# Mutations in a minibinder against a CENP-V/GFA domain protein

The target was a CENP-V/GFA domain-containing protein from Alphaproteobacteria, possibly a single domain of a longer chain. Its binding site comprised strands bearing hydrophobic side chains and arginines, the neighbouring loops, and a proline-rich C-terminal tail.

Target sequence: MNHPGGCLCGAVRFTIAADPLGARMCWCRDCQRIASGSATVNVLFPEEAVSITGDLGLFTMIADSGNTVERGFCKVCGSQIYSRTVTPTGLPMRVRAGTLDNPELCPPTAAIWTESAPSWAPIPEGMPKHPKGPPPV

The binder, 88 residues long, faced this site with helices 2, 3 and 4 and the loop between helices 2 and 3.

Starting binder sequence: GKLEKKVANEAKKAYKKMSKKEKKRAREIVLEAIMDLADSDSAETIAKVADHMREHMKKAGVDASKLSDKEVKNVIIFLYRYIIIELK

Predicted starting complex, target first:
Amino acid sequence: MNHPGGCLCGAVRFTIAADPLGARMCWCRDCQRIASGSATVNVLFPEEAVSITGDLGLFTMIADSGNTVERGFCKVCGSQIYSRTVTPTGLPMRVRAGTLDNPELCPPTAAIWTESAPSWAPIPEGMPKHPKGPPPV
Amino acid sequence: GKLEKKVANEAKKAYKKMSKKEKKRAREIVLEAIMDLADSDSAETIAKVADHMREHMKKAGVDASKLSDKEVKNVIIFLYRYIIIELK
């Protein structure tokens, strides 16, 4: 399966050679700063299935867990493309749902970190909401 | 370290011995755990996921009680890559 996408201006394009693992809305404060007033909607894919070309910018930080997290964005238009955990290796990659050419590919099934969401946040009625990270199964 | 690798190998062996129905459940457990780890970088979330995975492994005869939460996270990544990525 091949799922294309890219940034607003076309300078960054990607293709993904795997079906999505799942998708969630994340309302943590970091995600709100990335999404400028909303949650990020992240579609998860095996990292090695994602091929990205173009003028990609990178921003890396160390999370409170000790994980090193890299966020990719278009250097030309600023579109946020993905985040991924660089350390440890092997985790799935989080592709921003709005950058997929087909935004209906994998609808989010839950909202996480909703305790941080502003009172006006548009969270679908009936969607499972988790105040913090998703509860383990 | 060496203990996490041993536990990962024991979990791999336990998975191979599972029935088709048990393997389906194990894949669901591993997929949900890896998604939870990928969606959150908080130490609290990692600890909760690790505790639940320890219980699932215990049910499968694999003792992960001596692993740190970080080590259990590494075992989950190993299992995700073995069960979900390498196996169809």

All structures and outcomes reported here were computed and remain predictions, untested by experiment. Each variant was made from and compared with the reference, the best design up to that point. Target residues are labelled as such; all others belong to the binder.

## S42N

S42N was predicted to leave binding about unchanged. Serine and asparagine, both small and polar, lay against target W113 from this loop position, and the starting design remained the reference.

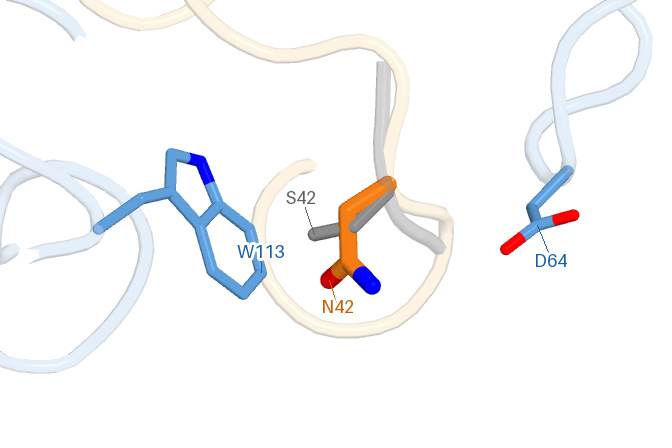
S42N near target D64 and W113, with the old side chain in gray, the new one in orange and target residues in blue. Throughout, dashed lines are the polar contacts of just the one model drawn; a bond that most other predictions lack is treated as absent in the text.

## I34W

With I34W, the design was predicted to bind far worse, and the mutation was dropped. In helix 2, I34 had rested against target L91 and P92. The tryptophan could not be placed reliably, so its contacts were unknown, but its ring may have been too large for the space beside this target loop.

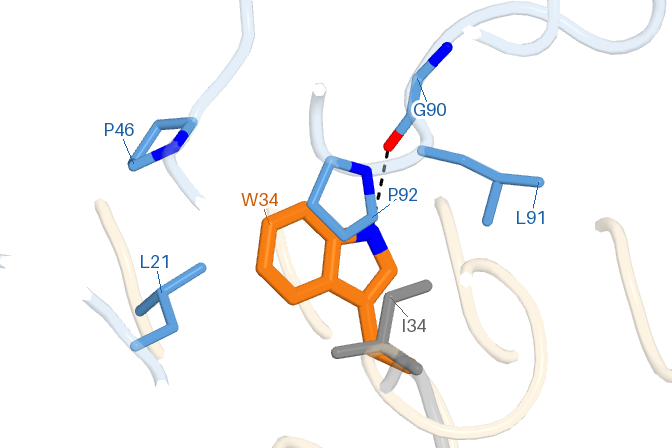
I34W with target L21, P46, L91 and P92.

## M35W + I46K

M35W + I46K was predicted to weaken binding and was not kept. In helix 2, W35 retained the methionine's contacts with target G22, R24 and L44 and added target A23. In helix 3, I46 had only grazed target S65, whereas K46 hydrogen-bonded to its backbone. These added contacts did not explain the loss, which could have come from either mutation.

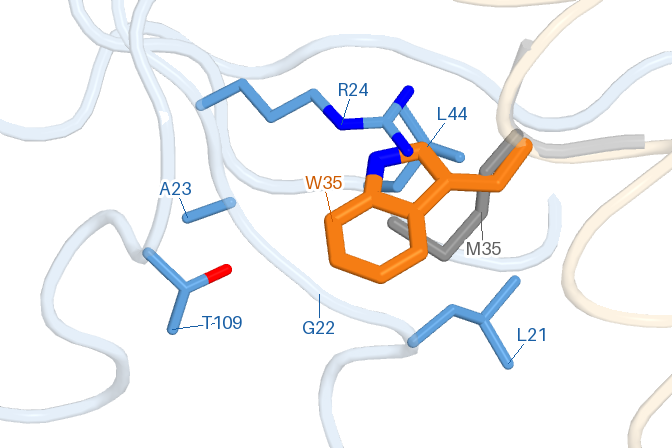
M35W with target G22, A23, R24 and L44.

## E32L + D39K

The E32L + D39K variant was predicted to bind far worse and was discarded. Both acidic residues of helix 2 had formed salt bridges with target R24. L32 kept only the contact with target V137, K39 lay against target C26 and I112, and S42 lost touch with target W113. Removing negative charge while bringing a lysine near an arginine probably spoiled the charge match, although the two mutations were not separated.

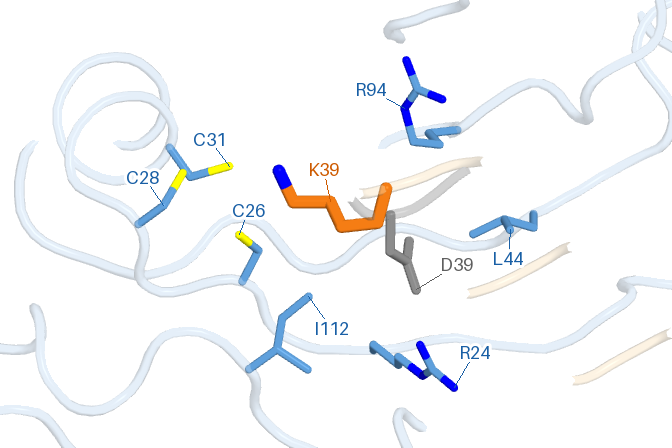
D39K with target R24, C26, R94 and I112.

## D36N + D41N

D36N + D41N was predicted to strengthen binding and became the reference. In helix 2, N36 replaced the salt bridge to target R24 with a hydrogen bond and stayed against target P134. In the loop, N41 preserved the contacts with target A63, S65 and N67 and also reached target V69. Nearby, A38 lost its backbone hydrogen bond to target R94, while D39 gained a salt bridge to that arginine and a contact with target L44.

Asparagine has nearly the shape of aspartate but no charge. The pair may therefore have eased repulsion around D39 or lowered the cost of burial, though neither mutation could be credited alone.

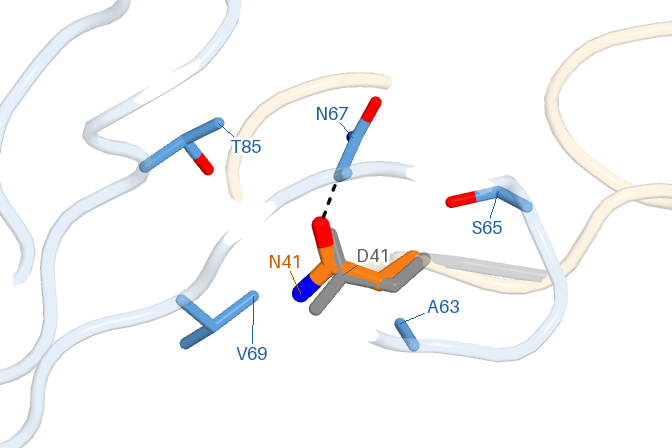
D41N with target A63, S65, N67 and V69.

## M35K + D39M

Binding was predicted to weaken with M35K + D39M, so the reference stood. K35 touched target L44 but no longer target G22 or R24. M39 lay against target A23, R24, N42 and L44, without the aspartate's salt bridges to target R24 and R94. A38 regained its backbone bond to target R94, apparently too little to offset the lost ion pairs, a charge in a hydrophobic position, or both.

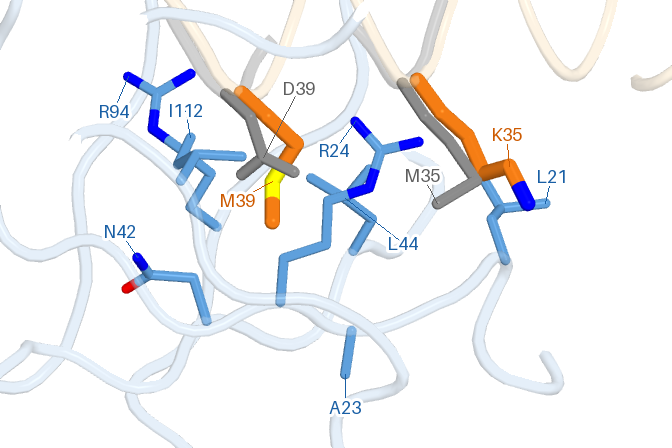
M35K + D39M with target R24, N42, L44 and R94.

## T45H

T45H made no clear difference to predicted binding and was not retained. The helix 3 threonine had skimmed target W113, G133 and P134, whereas histidine settled against the latter two and hydrogen-bonded to the backbone of target P134. Losses elsewhere may have cancelled this gain: D39 parted from target L44, K48 left target P136, and N41 lost its hydrogen bond to target N67.

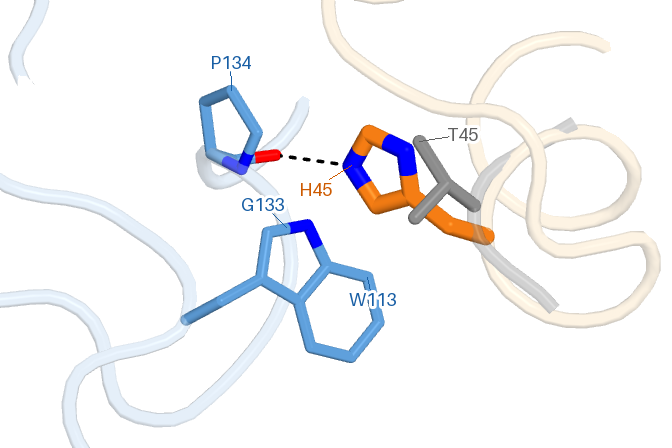
T45H with target W113, G133 and P134.

## E32W + R81A

The E32W + R81A variant was predicted to bind about as well as the reference, which it did not replace. Where E32 had touched only target V137, W32 extended along target P135, P136 and V137 and hydrogen-bonded to the tail's backbone. In helix 4, A81 gave up the salt bridge to target E48. M35 also gained a backbone hydrogen bond to target R24, and K48 left target P136. The mutations may have been individually neutral or may have offset each other.

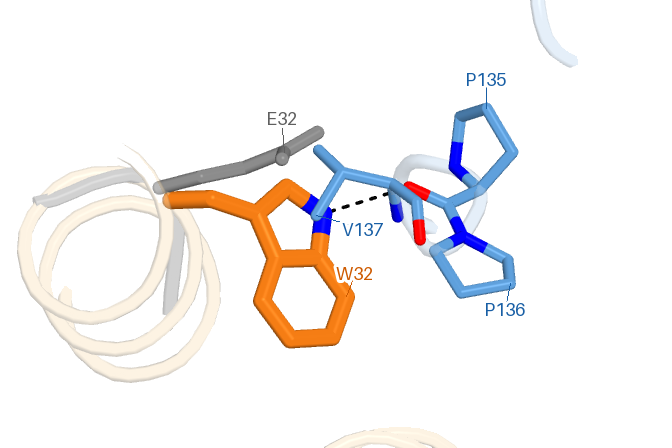
E32W with target P135, P136 and V137.

## S40N

Predicted binding stayed much the same with S40N, and serine was kept. This loop residue had been at the fringe of target W113, G133 and P134. Asparagine made firmer contact with the tryptophan, to no evident benefit.

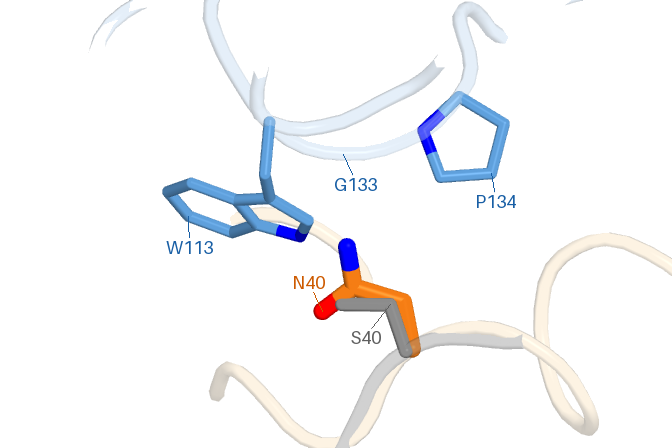
S40N with target W113, G133 and P134.

## M35D + D39H

M35D + D39H was predicted to weaken binding greatly and was rejected. D35 formed a salt bridge with target R24 and still touched target L44. H39 lay against target R24, L44 and I112 but lacked the salt bridges to target R24 and R94, while A38 recovered its backbone bond to the latter. An acid at position 35 thus appeared to be no substitute for one at 39, perhaps because it missed target R94 and displaced a hydrophobic side chain.

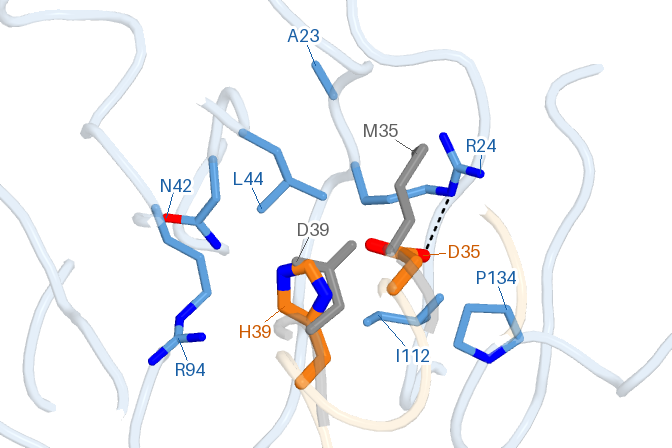
M35D + D39H with target R24, L44, R94 and I112.

## I34A

With I34A, the design was predicted to bind better, and it became the reference. Alanine kept the contact with target P92 and gave up target L91. Elsewhere, M35 reached target L21, D39 lay closer against target R24, and S40 hydrogen-bonded to target W113, although N41 lost target A63 and its backbone-to-backbone bond with target S65. Together with I34W, this suggested that space here was limited and that a small side chain let helix 2 seat more favorably.

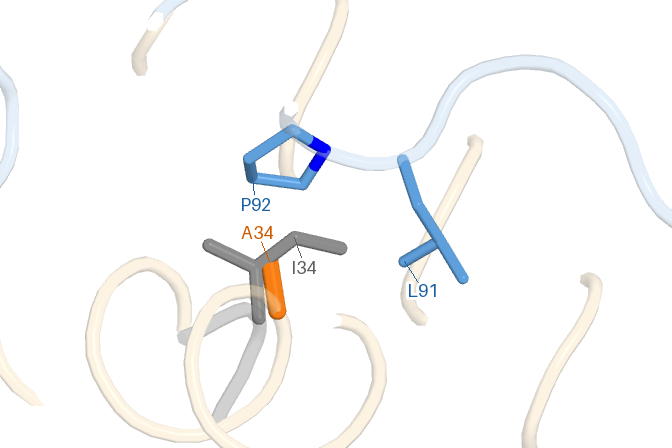
I34A with target L91 and P92.

## A43L + I77V

The A43L + I77V variant was predicted to bind worse and was set aside. In helix 3, L43 still touched target S65 but lost the backbone hydrogen bond to target D64. In helix 4, the shorter V77 kept target G90 and L91 but no longer reached target P88. K48 also left target P136. A poorer fit against either target loop could have accounted for the result.

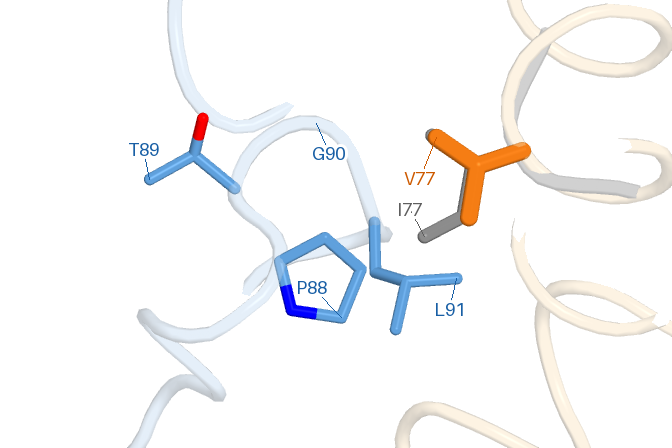
I77V with target P88, G90 and L91.

## A34V + Y80V

A34V + Y80V was predicted to weaken binding sharply and was not carried forward. V34 touched target P92 as alanine had. In helix 4, Y80 had spanned target L21, L91 and P92, whereas V80 made no lasting contact. The contacts that M35, D39 and S40 had gained with I34A disappeared, those that N41 had lost returned, and H52 met target V137. Uncovering the hydrophobic patch under the tyrosine was a plausible cause, but renewed bulk at position 34 may have contributed.

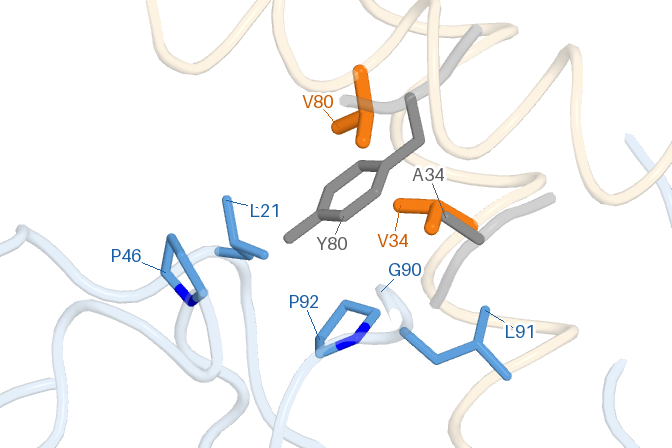
A34V + Y80V with target L21, L91 and P92.

## S40M + N41L

With S40M + N41L, the design was predicted to bind worse, and the reference was unchanged. M40 traded the hydrogen bond to target W113 for contacts with target V69 and R71. N41 had hydrogen-bonded to target S65, N67 and T85, but L41 made only glancing contacts. D39 also fitted less closely against target R24 and L44, and A43 lost its bond to target D64. The loop seemed to depend on polar groups that these hydrophobic side chains could not supply.

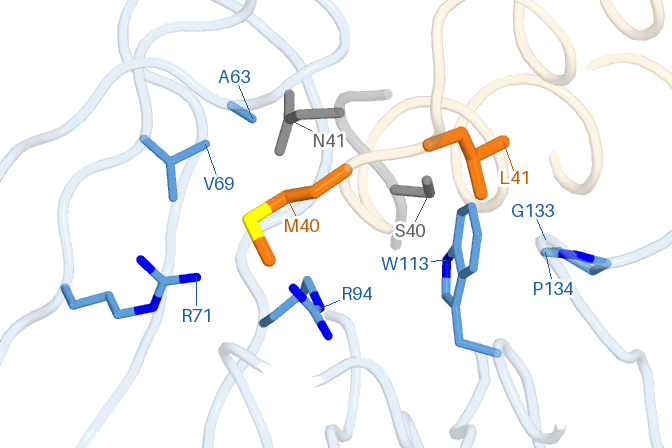
S40M + N41L with target V69, R71, W113 and P134.

## N36S

N36S was predicted to have little effect on binding and was not adopted. Serine stayed against target P134 but lost the hydrogen bonds to target R24 and the backbone of target P135. M35 and D39 also lost close contact with target R24, and S40 its bond to target W113. The contacts did not explain this tolerance, though exposed hydrogen bonds often add little because water can replace them.

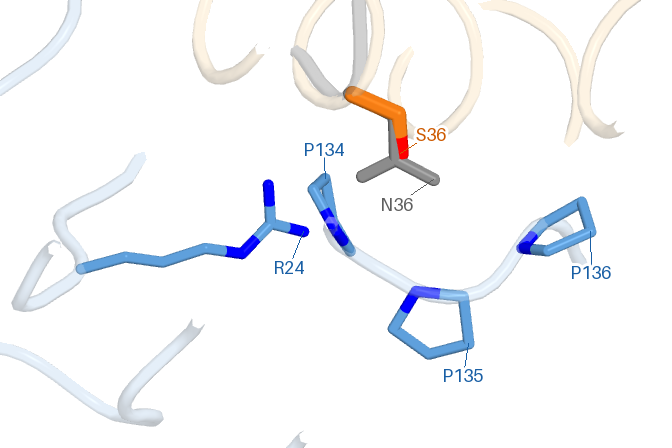
N36S with target R24, P134 and P135.

## K48Q

The K48Q variant was predicted to bind much like the reference, so lysine stayed. Both side chains reached from helix 3 to target P136, suggesting that this contact did not need a charge. D39 fitted less closely against target R24 without apparent cost.

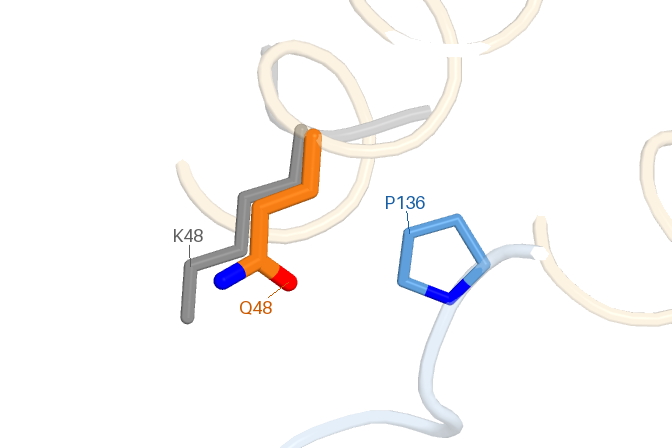
K48Q with target P136.

## M35L + K73M

Binding was predicted to strengthen with M35L + K73M, which became the reference. L35 kept target L21 and L44 and exchanged target R24 for target P92, making its partners wholly nonpolar. In helix 4, M73 remained against target P88 without the lysine's hydrogen bond to target N67. S40 lost its bond to target W113, and Y80 its contact with target L91. Leucine may have suited the hydrophobic patch better, or methionine may have been easier than lysine to bury beside a proline; their shares were not resolved.

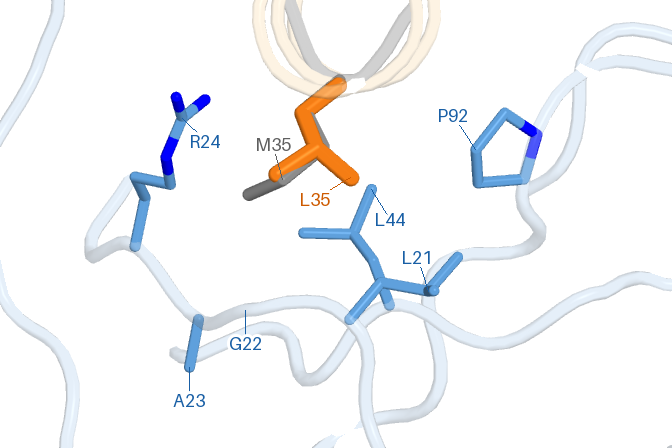
M35L with target L21, R24, L44 and P92.

## A43S + K70Y

A43S + K70Y left predicted binding about level and was not kept. S43 retained the backbone bond to target D64 and added hydrogen bonds to that residue and the backbone of target S65, in place of alanine's nonpolar contacts. In helix 4, K70 had bonded to the backbone of target S65, whereas Y70 leaned on and hydrogen-bonded to target N67. The old and new interactions may have been of similar worth.

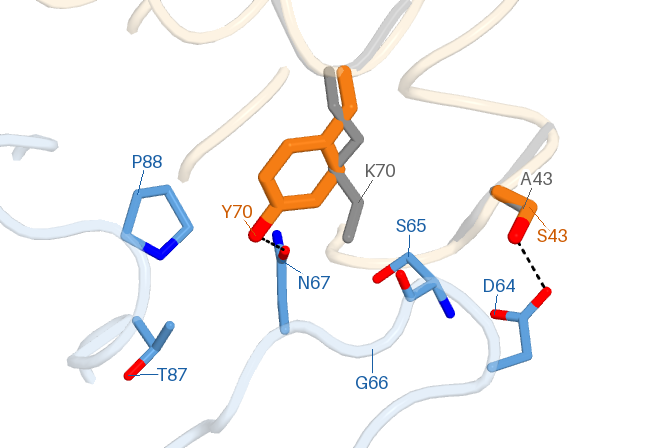
A43S + K70Y with target D64, S65 and N67.

## Final design: I34A + M35L + D36N + D41N + K73M

The best design carried these five mutations. It was predicted to bind far better than the starting design, and its interface was modelled with confidence.

Final binder sequence: GKLEKKVANEAKKAYKKMSKKEKKRAREIVLEAALNLADSNSAETIAKVADHMREHMKKAGVDASKLSDKEVMNVIIFLYRYIIIELK

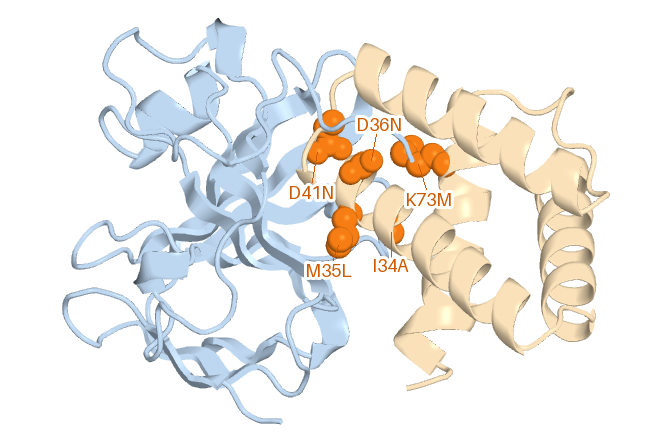
The final complex, with the target in pale blue, the binder in pale orange and side chains that differ from the start as orange spheres.

## What the predictions favored

The predictions favored a close hydrophobic fit over target L21, L44 and the target loop from P88 to P92. The best combination had a small residue at binder position 34, leucine at 35, methionine at 73, isoleucine at 77 and tyrosine at 80, supported by L31, L37 and A38. Beside this patch, they favored an acid at 39 to pair with target R24 and R94, a neutral polar residue at 36, and asparagine at 41 to hydrogen-bond with target S65, N67 and T85. Most of these preferences were inferred from paired mutations; the size preference at 34 was shown by single ones.

The changes to avoid, judging from variants predicted to bind worse, were bulk at 34, charge or tryptophan at 35, loss of the acid at 39, hydrophobic residues at 40 and 41, leucine at 43, and shorter side chains at 77 or 80. Extra contacts with the target's tail or target W113, and extra hydrogen bonds around target D64, brought no clear predicted gain in themselves.